# Nanobody mutations against ADP-ribosyl-(dinitrogen reductase) hydrolase

The target was ADP-ribosyl-(dinitrogen reductase) hydrolase from Pseudomonadota, possibly a single domain of it.

Target sequence: MAIIISPGIAKKLAEKHGVRPEEVGQCFANRTGKYLLDTRAKHLTNPITRWFISETDQGRKLKVAFIPEGGDTFIRSAFEPDTNEISIYSKYGT

Starting nanobody, numbered sequentially along the chain: QVQLQESGGGLVQAGGSLRLSCAASGSIDSSSGMGWYRQAPGKQREFVAISVLGLTSYAGSVKGRFTISRDNAKNTVYLQMNSLEPEDTAVYYCNVMQDDTDYWGQGTQVTVSA

The predicted pose of the binder on its target:
């Protein structure tokens, strides 16, 4: 069971969001809430993308999106959530 | 563990209708997805429809023709399939997405003849 961040995703996380691979791993380790499903029309894939909000070891709040496949976790994105995303997660993911 | 039992598949002429049902055992909450995928011979399994948090979403190819509904008291999801086309022929799989785990039924064959 591994967290997989492709080189292309890692580059986008760093350049677009300033997110390091270590921070993603910390978010999984620190998670206290549920995984939610991303049901937006453009994200209805097989399997459907999951997402959650958690904190890094330094307290940075991140929304992490991933696809579970074959017992592994393939990262799709990670970035600081806006207030609407935090509210949705608080209501449905906790 | 979640176990799934599909029913309602069969043979139907183009333009016809079928209603699929899937009952789930175990505890299913509203944040879990209940839905349908399908797999035609020689093709990869593709998304059809999902019900989650009181909301529904559909693949573009079935939108307007298929309707998903969910009875939380019975832990059952339904797929009403109207205006069926030969291209809808596939094995239809019931699916529950709970946490990071996908649960699948054994599948039910839907065959749409020209």
């Amino acid at each position: 069971m591994a967290i997989i961040i492709s080189p292309g995703i890692a580059k986008k996380l760093a350049e677009k969001h300033g997110v390091r691979p270590e921070e993603v791993g910390q978010c999984f380790a620190n998670r206290t809430g549920k995984y939610l499903l991303d049901t937006r029309a453009k994200h209805l894939t097989n399997p459907i993308t999951r997402w959650f909000i958690s904190e890094t070891d330094q307290g940075r709040k991140l929304k992490v999106a991933f696809i579970p496949e074959g017992g592994d976790t393939f990262i799709r994105s990670a970035f600081e959530p806006d207030t609407n995303e935090i509210s949705i997660y608080s209501k449905y993911g906790t | 563990q979640v176990q799934l039992q599909e029913s309602g598949g069969g043979l139907v002429q183009a333009g016809g209708s079928l209603r699929l049902s899937c009952a789930a055992s175990g505890s299913i909450d509203s944040s879990s997805g209940m839905g349908w995928y399908r797999q035609a011979p020689g093709k990869q399994r593709e998304f059809v429809a999902i019900s989650v948090l009181g909301l529904t979403s559909y693949a573009g190819s079935v939108k307007g023709r298929f309707t998903i509904s969910r009875d939380n008291a019975k832990n059952t999801v339904y797929l009403q399939m109207n205006s069926l086309e030969p291209e809808d022929t596939a094995v239809y799989y019931c699916n529950v997405m709970q946490d990071d785990t996908d649960y699948w039924g054994q599948g039910t064959q839907v065959t749409v003849s020209a």

All structures and binding effects described here were inferred by computation, and none was measured.

## Design 1: S31F

S31F, in the nanobody's CDR1, ranked lower than the starting design. Ser31 had only grazed the target's Lys34, Leu36 and Tyr92, and with phenylalanine there the complex could not be modelled reliably. A loose contact can look like room to grow, but a rigid ring may have needed more space than this site offered.

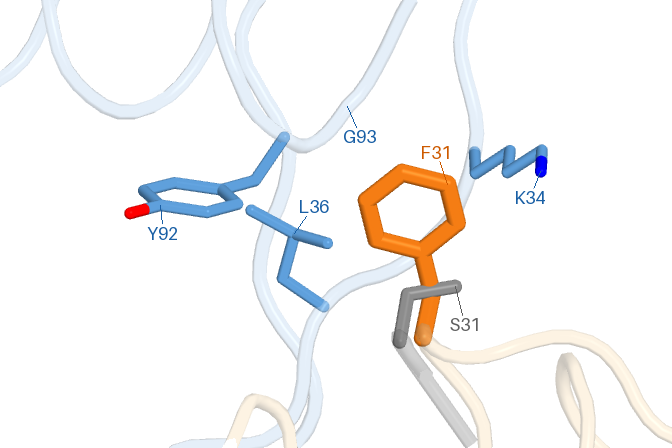
S31F beside target Lys34, Leu36, Tyr92 and Gly93, with the old side chain in gray, the new one in orange and target residues in blue. Each close-up shows one of several predicted models, with close polar atoms joined by dashes; the text follows the consensus of the predictions, so the two can differ.

## Design 2: D102Y

The CDR3 mutation D102Y was computed to be unfavorable. Asp102 had formed a salt bridge with Arg50, on a strand of the target, whereas the tyrosine variant had no dependable binding position. Tyrosine can stack against arginine, but it lacks a negative charge, and losing the ion pair probably contributed.

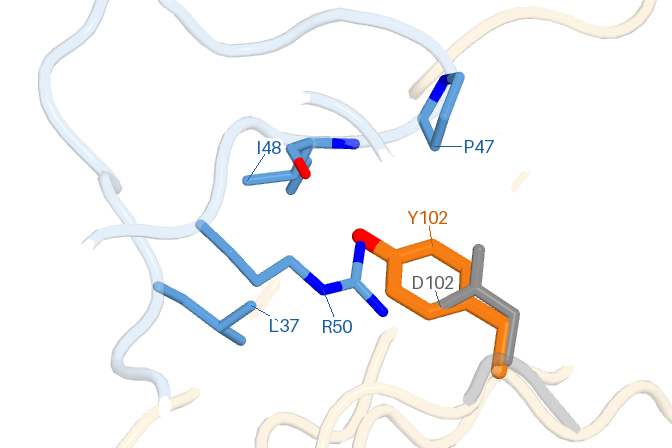
D102Y laid onto the earlier design's pose, with target Leu37, Pro47, Ile48 and Arg50.

## Design 3: V52L

With V52L in CDR2, the nanobody came out behind in the prediction. Val52 had rested against Thr39 in a target loop, and leucine left the placement of the nanobody uncertain. Both side chains are hydrophobic, so leucine's extra length or different shape was the likelier problem.

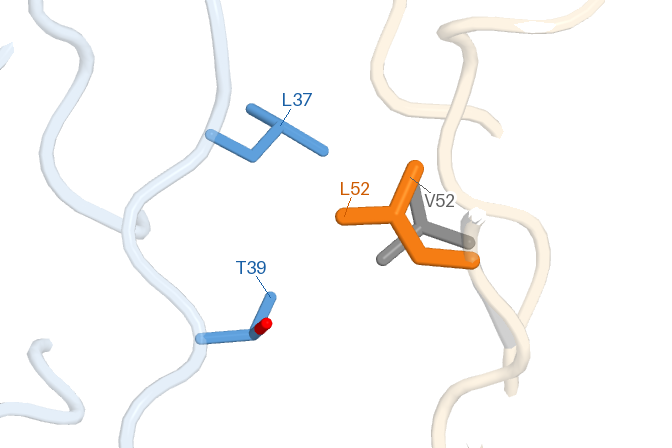
Close-up of V52L with target Leu37 and Thr39.

## Design 4: I50R

I50R, also in CDR2, gave a poorer predicted binder. The nanobody's Ile50 had made nonpolar contact with the target's Thr39 and Ile48, and no convincing arrangement emerged with arginine. A long, charged side chain was plausibly a bad match for these neighbors, since neither could balance its charge.

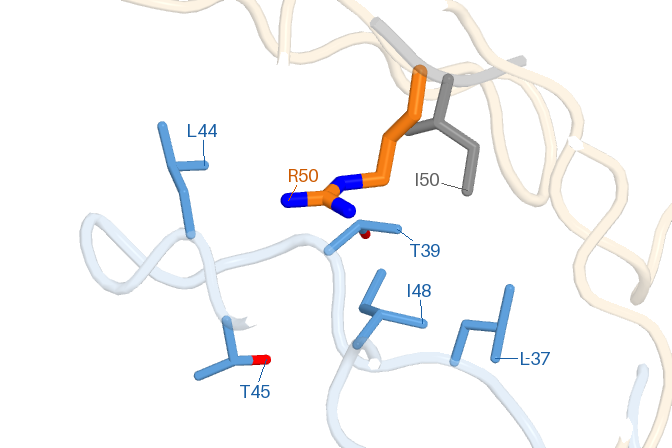
I50R shown among target Leu37, Thr39, Leu44, Thr45 and Ile48.

## Design 5: D99V

The prediction put D99V, in CDR3, behind the starting design. Asp99 had made a backbone hydrogen bond to the target's Arg50, while the valine variant could not be positioned with confidence. A side-chain swap need not break a backbone bond, but valine branches close to the main chain and may have disturbed the local fit.

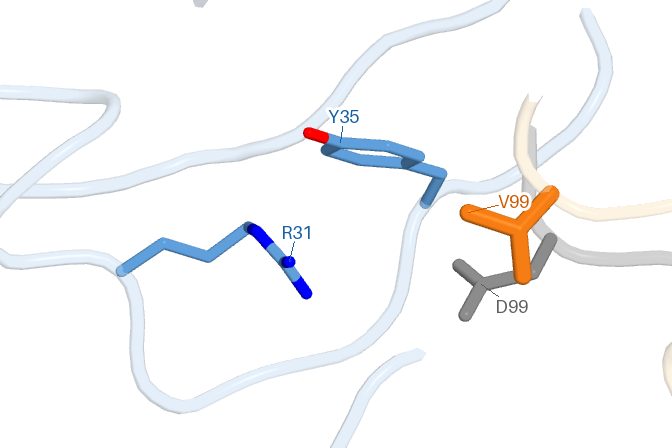
Position 99 in D99V, alongside target Arg31 and Tyr35.

## Design 6: S31Y

S31Y was computed to be unfavorable. Serine's faint contact with the target's Lys34, Leu36 and Tyr92 gave way to an unreliable model of the complex. Tyrosine offered a hydroxyl, as serine had, yet behaved like phenylalanine, which suggested that the ring was the difficulty.

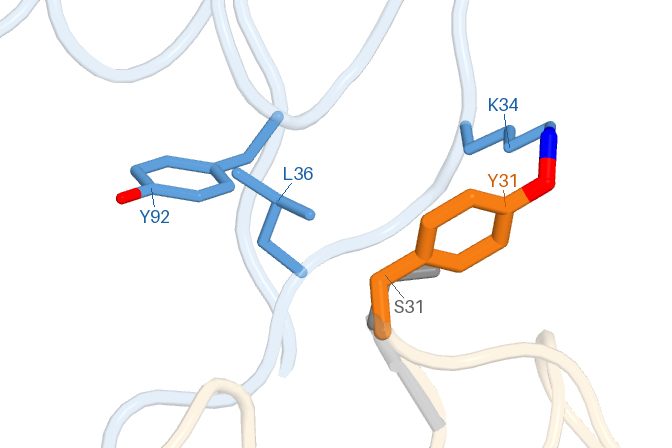
S31Y next to target Lys34, Leu36 and Tyr92.

## Design 7: D100S

D100S, in CDR3, ranked about level with the starting design and was not kept. Asp100 had lain against the target's Tyr35, and serine did the same. That contact apparently needed no negative charge, though removing the charge brought no predicted benefit either.

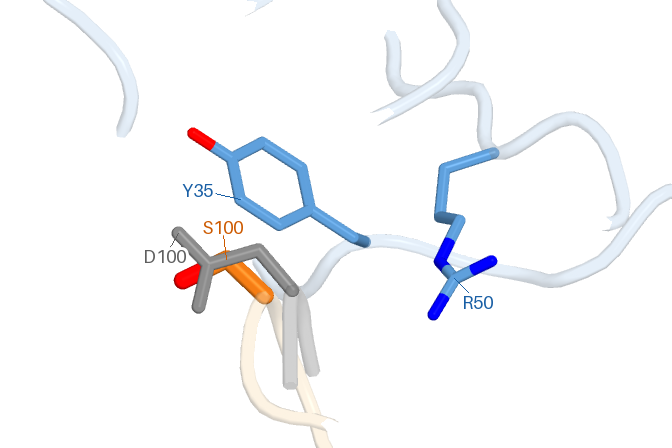
Close-up of D100S with target Tyr35 and Arg50.

## Design 8: S31W

S31W ranked lower than the starting design. Where serine had brushed the target's Lys34, Leu36 and Tyr92, tryptophan yielded no trustworthy binding geometry. Phenylalanine, tyrosine and tryptophan had now all fallen behind here, consistent with a site that accommodated bulky aromatics poorly.

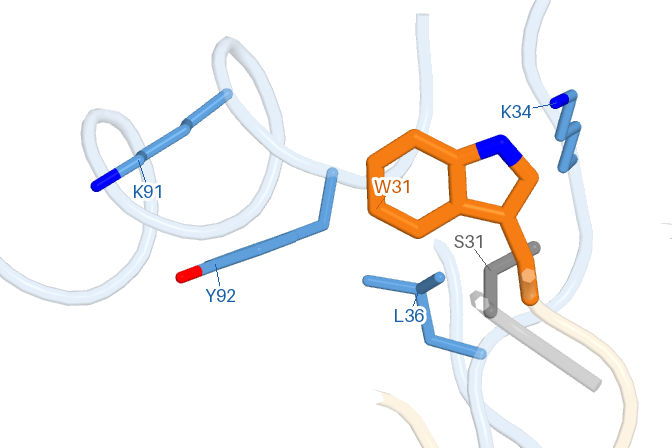
S31W drawn with target Lys34, Leu36, Lys91 and Tyr92.

## Design 9: D99L

D99L made the nanobody a poorer predicted binder. The model was too uncertain to show whether the backbone hydrogen bond from position 99 to the target's Arg50 survived. Leucine branches one carbon farther out than valine and may also have been an awkward shape, although the contacts could not establish a cause.

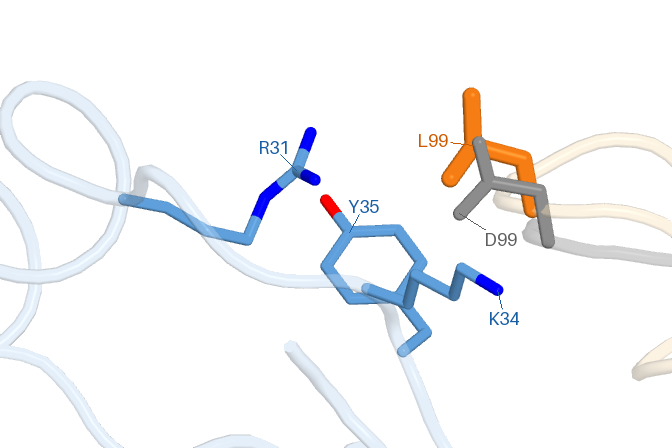
D99L near target Arg31, Lys34 and Tyr35.

## Design 10: D102K

D102K came out behind in the prediction. Asp102 had paired with the target's Arg50, and the lysine variant did not settle into a credible complex. Reversing the charge would be expected to turn attraction into repulsion. Together with the tyrosine result, this pointed to a need for an acid at position 102.

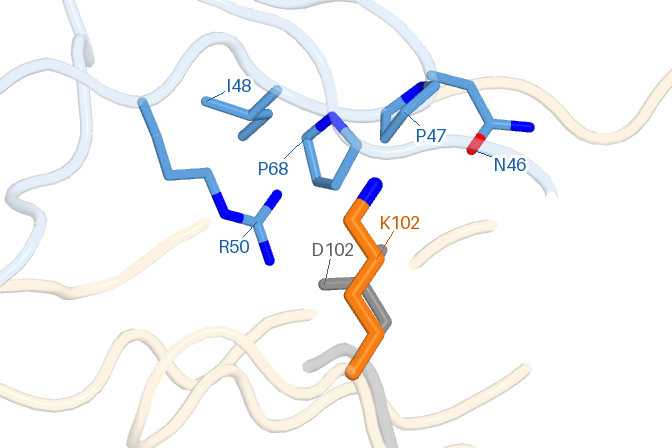
D102K superimposed on the earlier design's pose, with target Asn46, Pro47, Ile48, Arg50 and Pro68.

## Design 11: S57T

S57T, in CDR2, ranked higher than the starting design and became the best design so far. Ser57 had hydrogen-bonded to the backbone of the target's Thr39. Threonine preserved that bond and also made contact with Ala41 in the same loop. The benefit probably came from keeping the hydroxyl while adding a methyl group beside a small nonpolar neighbor.

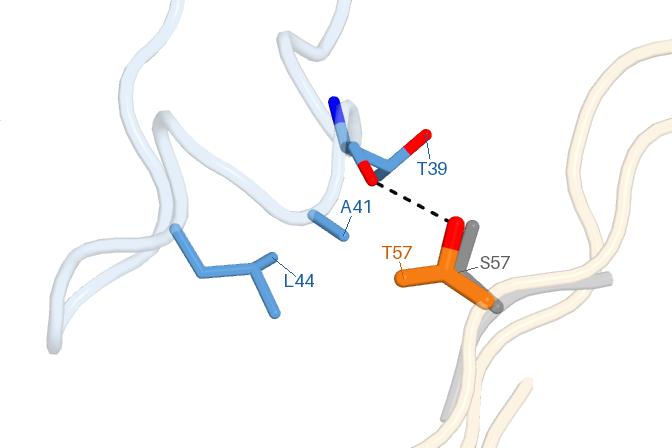
S57T with target Thr39, Ala41 and Leu44.

## Design 12: S31V

Added to S57T, S31V was computed to be favorable, and the pair became the best design so far. Serine's marginal contacts were replaced by valine nestling against the target's Leu36, on a strand, and Tyr92, in a helix. The nanobody's Ile50 also regained its contact with target Ile48.

Valine seemed to supply enough hydrophobic surface to engage this patch without the bulk of a ring. The aromatic results had therefore not ruled out a smaller step up from serine.

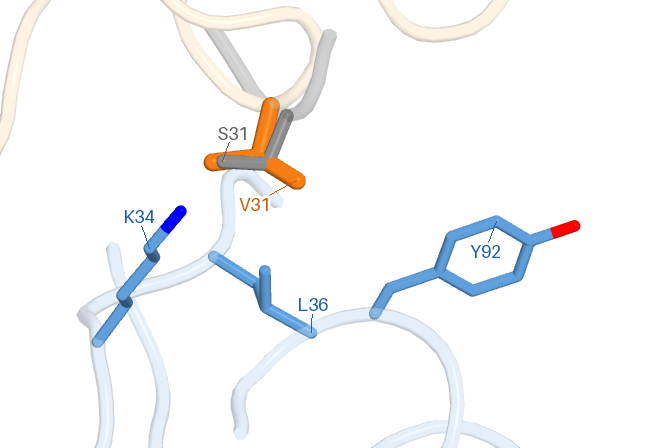
S31V facing target Lys34, Leu36 and Tyr92.

## Design 13: M97N

M97N, in CDR3, ranked far lower than the best design so far. Met97 had spanned the target's Leu37, Ile48 and Arg50, but asparagine reached only Leu37, and the nanobody shifted. Its Val31 lost target Leu36, its Thr57 lost target Ala41, and its Asp99 lost the backbone hydrogen bond to target Arg50.

New polar contacts did appear. The nanobody's framework residue Phe47 made a backbone hydrogen bond to target Asn46, and its Asp99 and Asp100 formed salt bridges with target Lys34 and Arg31, respectively. These did not compensate, suggesting that methionine's long nonpolar side chain had helped seat the whole interface.

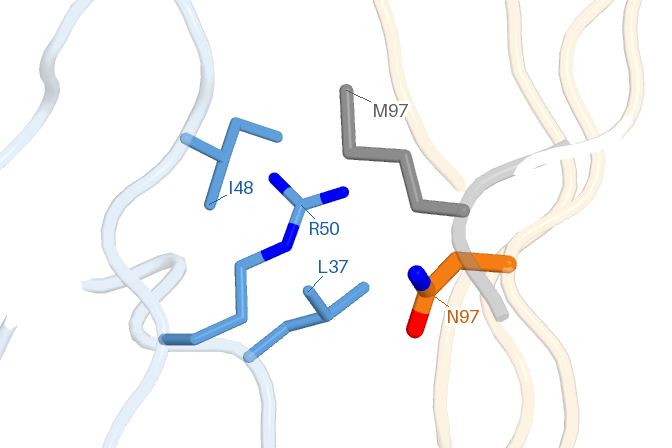
Close-up of M97N with target Leu37, Ile48 and Arg50.

## Design 14: D102E

D102E was a poorer predicted binder than the best design so far. Glutamate kept the salt bridge that aspartate had made with the target's Arg50. Elsewhere, the nanobody's Ile50 lost contact with target Ile48, and its Thr57 with target Leu44. Charge alone was evidently not enough, and the extra methylene may have made the spacing less suitable.

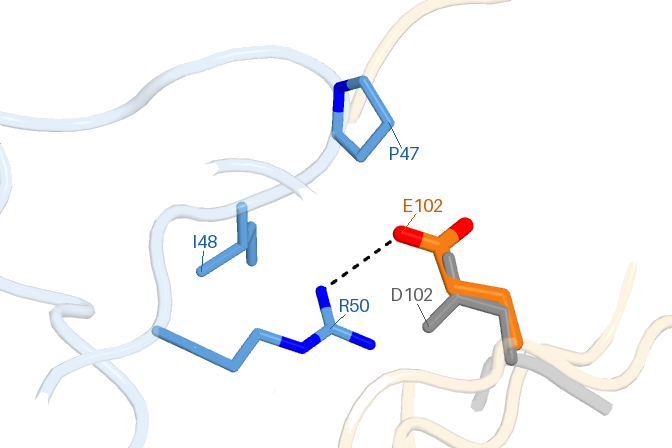
D102E beside target Pro47, Ile48 and Arg50.

## Design 15: D99M

D99M came out ahead in the prediction and joined S31V and S57T in the best design so far. Methionine retained aspartate's backbone hydrogen bond to the target's Arg50 and added contacts with Lys34 and Tyr35 in a target loop. Being unbranched and flexible, it could plausibly lie along the lysine's hydrocarbon stem and the tyrosine ring in a way valine and leucine could not, though those had been tried in the starting design.

The nanobody's Ile50 and Thr57 lost their contacts with target Ile48 and Leu44, just as with D102E. Those losses alone were therefore unlikely to explain the glutamate result.

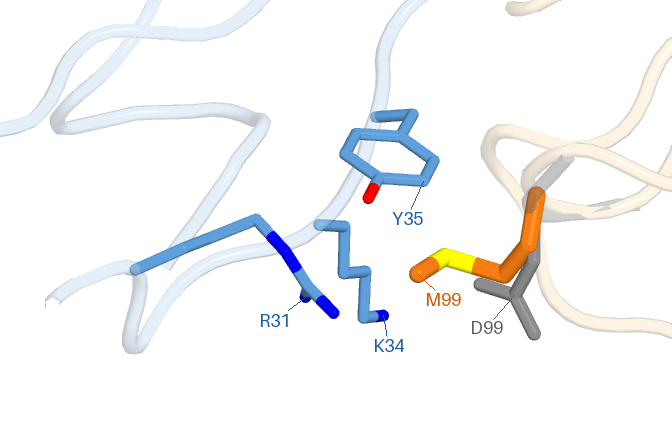
D99M shown with target Arg31, Lys34 and Tyr35.

## Design 16: V52I

V52I fell far behind the best design so far in the prediction. Valine had sat against the target's Thr39, and with isoleucine the binding mode became unclear. Isoleucine keeps valine's branching and adds just one carbon. Since leucine had also ranked lower, the simplest inference was that this position had little spare room.

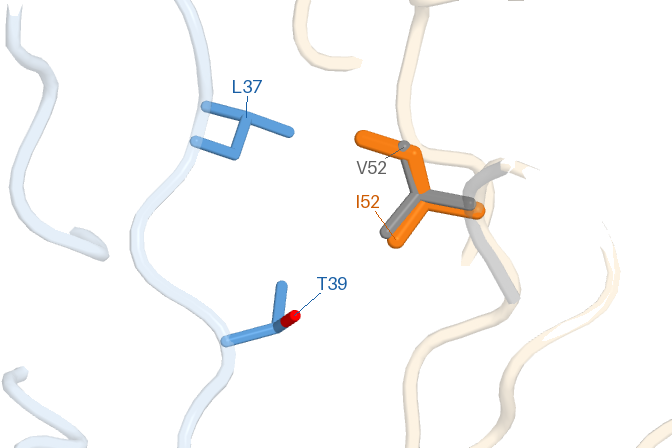
V52I next to target Leu37 and Thr39.

## Design 17: V31W

V31W was computed to be strongly unfavorable. Valine's contacts with the target's Leu36 and Tyr92 disappeared, and tryptophan leaned on Lys34 instead. The nanobody's Thr101 gained a backbone hydrogen bond to target Arg50, while its Asp100 lost contact with target Pro68. The large ring apparently could not use the patch that valine had occupied, in keeping with the earlier aromatic results.

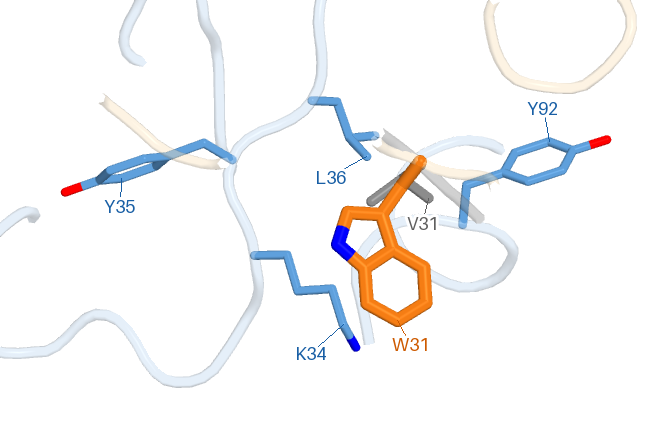
V31W among target Lys34, Tyr35, Leu36 and Tyr92.

## The final design

The best design overall was design 15, carrying S31V, S57T and D99M. It ranked far higher than the starting nanobody, and its interface was predicted with confidence.

Final sequence: QVQLQESGGGLVQAGGSLRLSCAASGSIDSVSGMGWYRQAPGKQREFVAISVLGLTTYAGSVKGRFTISRDNAKNTVYLQMNSLEPEDTAVYYCNVMQMDTDYWGQGTQVTVSA

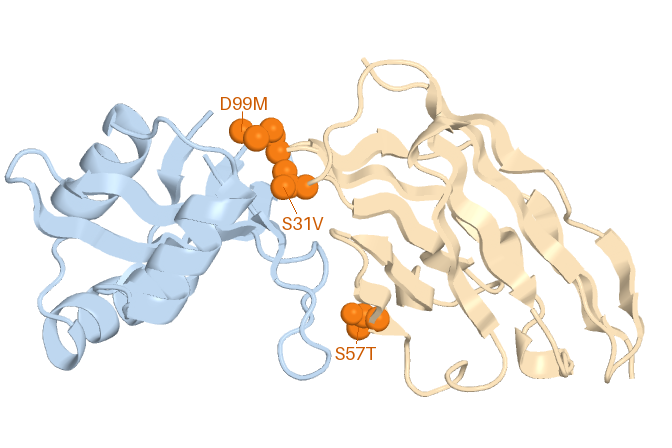
The whole final complex, with the target in pale blue, the nanobody in pale orange and the side chains that differ from the start as orange spheres.

## What the predictions favored for this target

In CDR3, the predictions favored long, flexible, nonpolar side chains at 97 and 99. Met97 covered the target's Leu37, Ile48 and Arg50, while Met99 lay against its Lys34 and Tyr35 and kept the backbone hydrogen bond to Arg50. Position 102 did best with aspartate, a short acid paired with that same arginine. The nanobody's Asp100 touched target Tyr35, Phe66 and Pro68, although serine had served about equally well in the starting design.

In CDR1 and CDR2, compact side chains were preferred at the positions tested. Val31 met the target's Leu36 and Tyr92, Ile50 and Val52 met its Thr39, and Thr57 combined a hydrogen bond to the Thr39 backbone with contact to Ala41. The nanobody's Phe47 and Leu53 touched target Leu44 and Tyr92, respectively, but were never varied.

The predictions argued against aromatics at 31, arginine at 50, leucine or isoleucine at 52, asparagine at 97, valine or leucine at 99, and tyrosine, lysine or even glutamate at 102. Overall, they favored adding closely fitted nonpolar contact while preserving the existing hydrogen bonds and the salt bridge to the target's Arg50.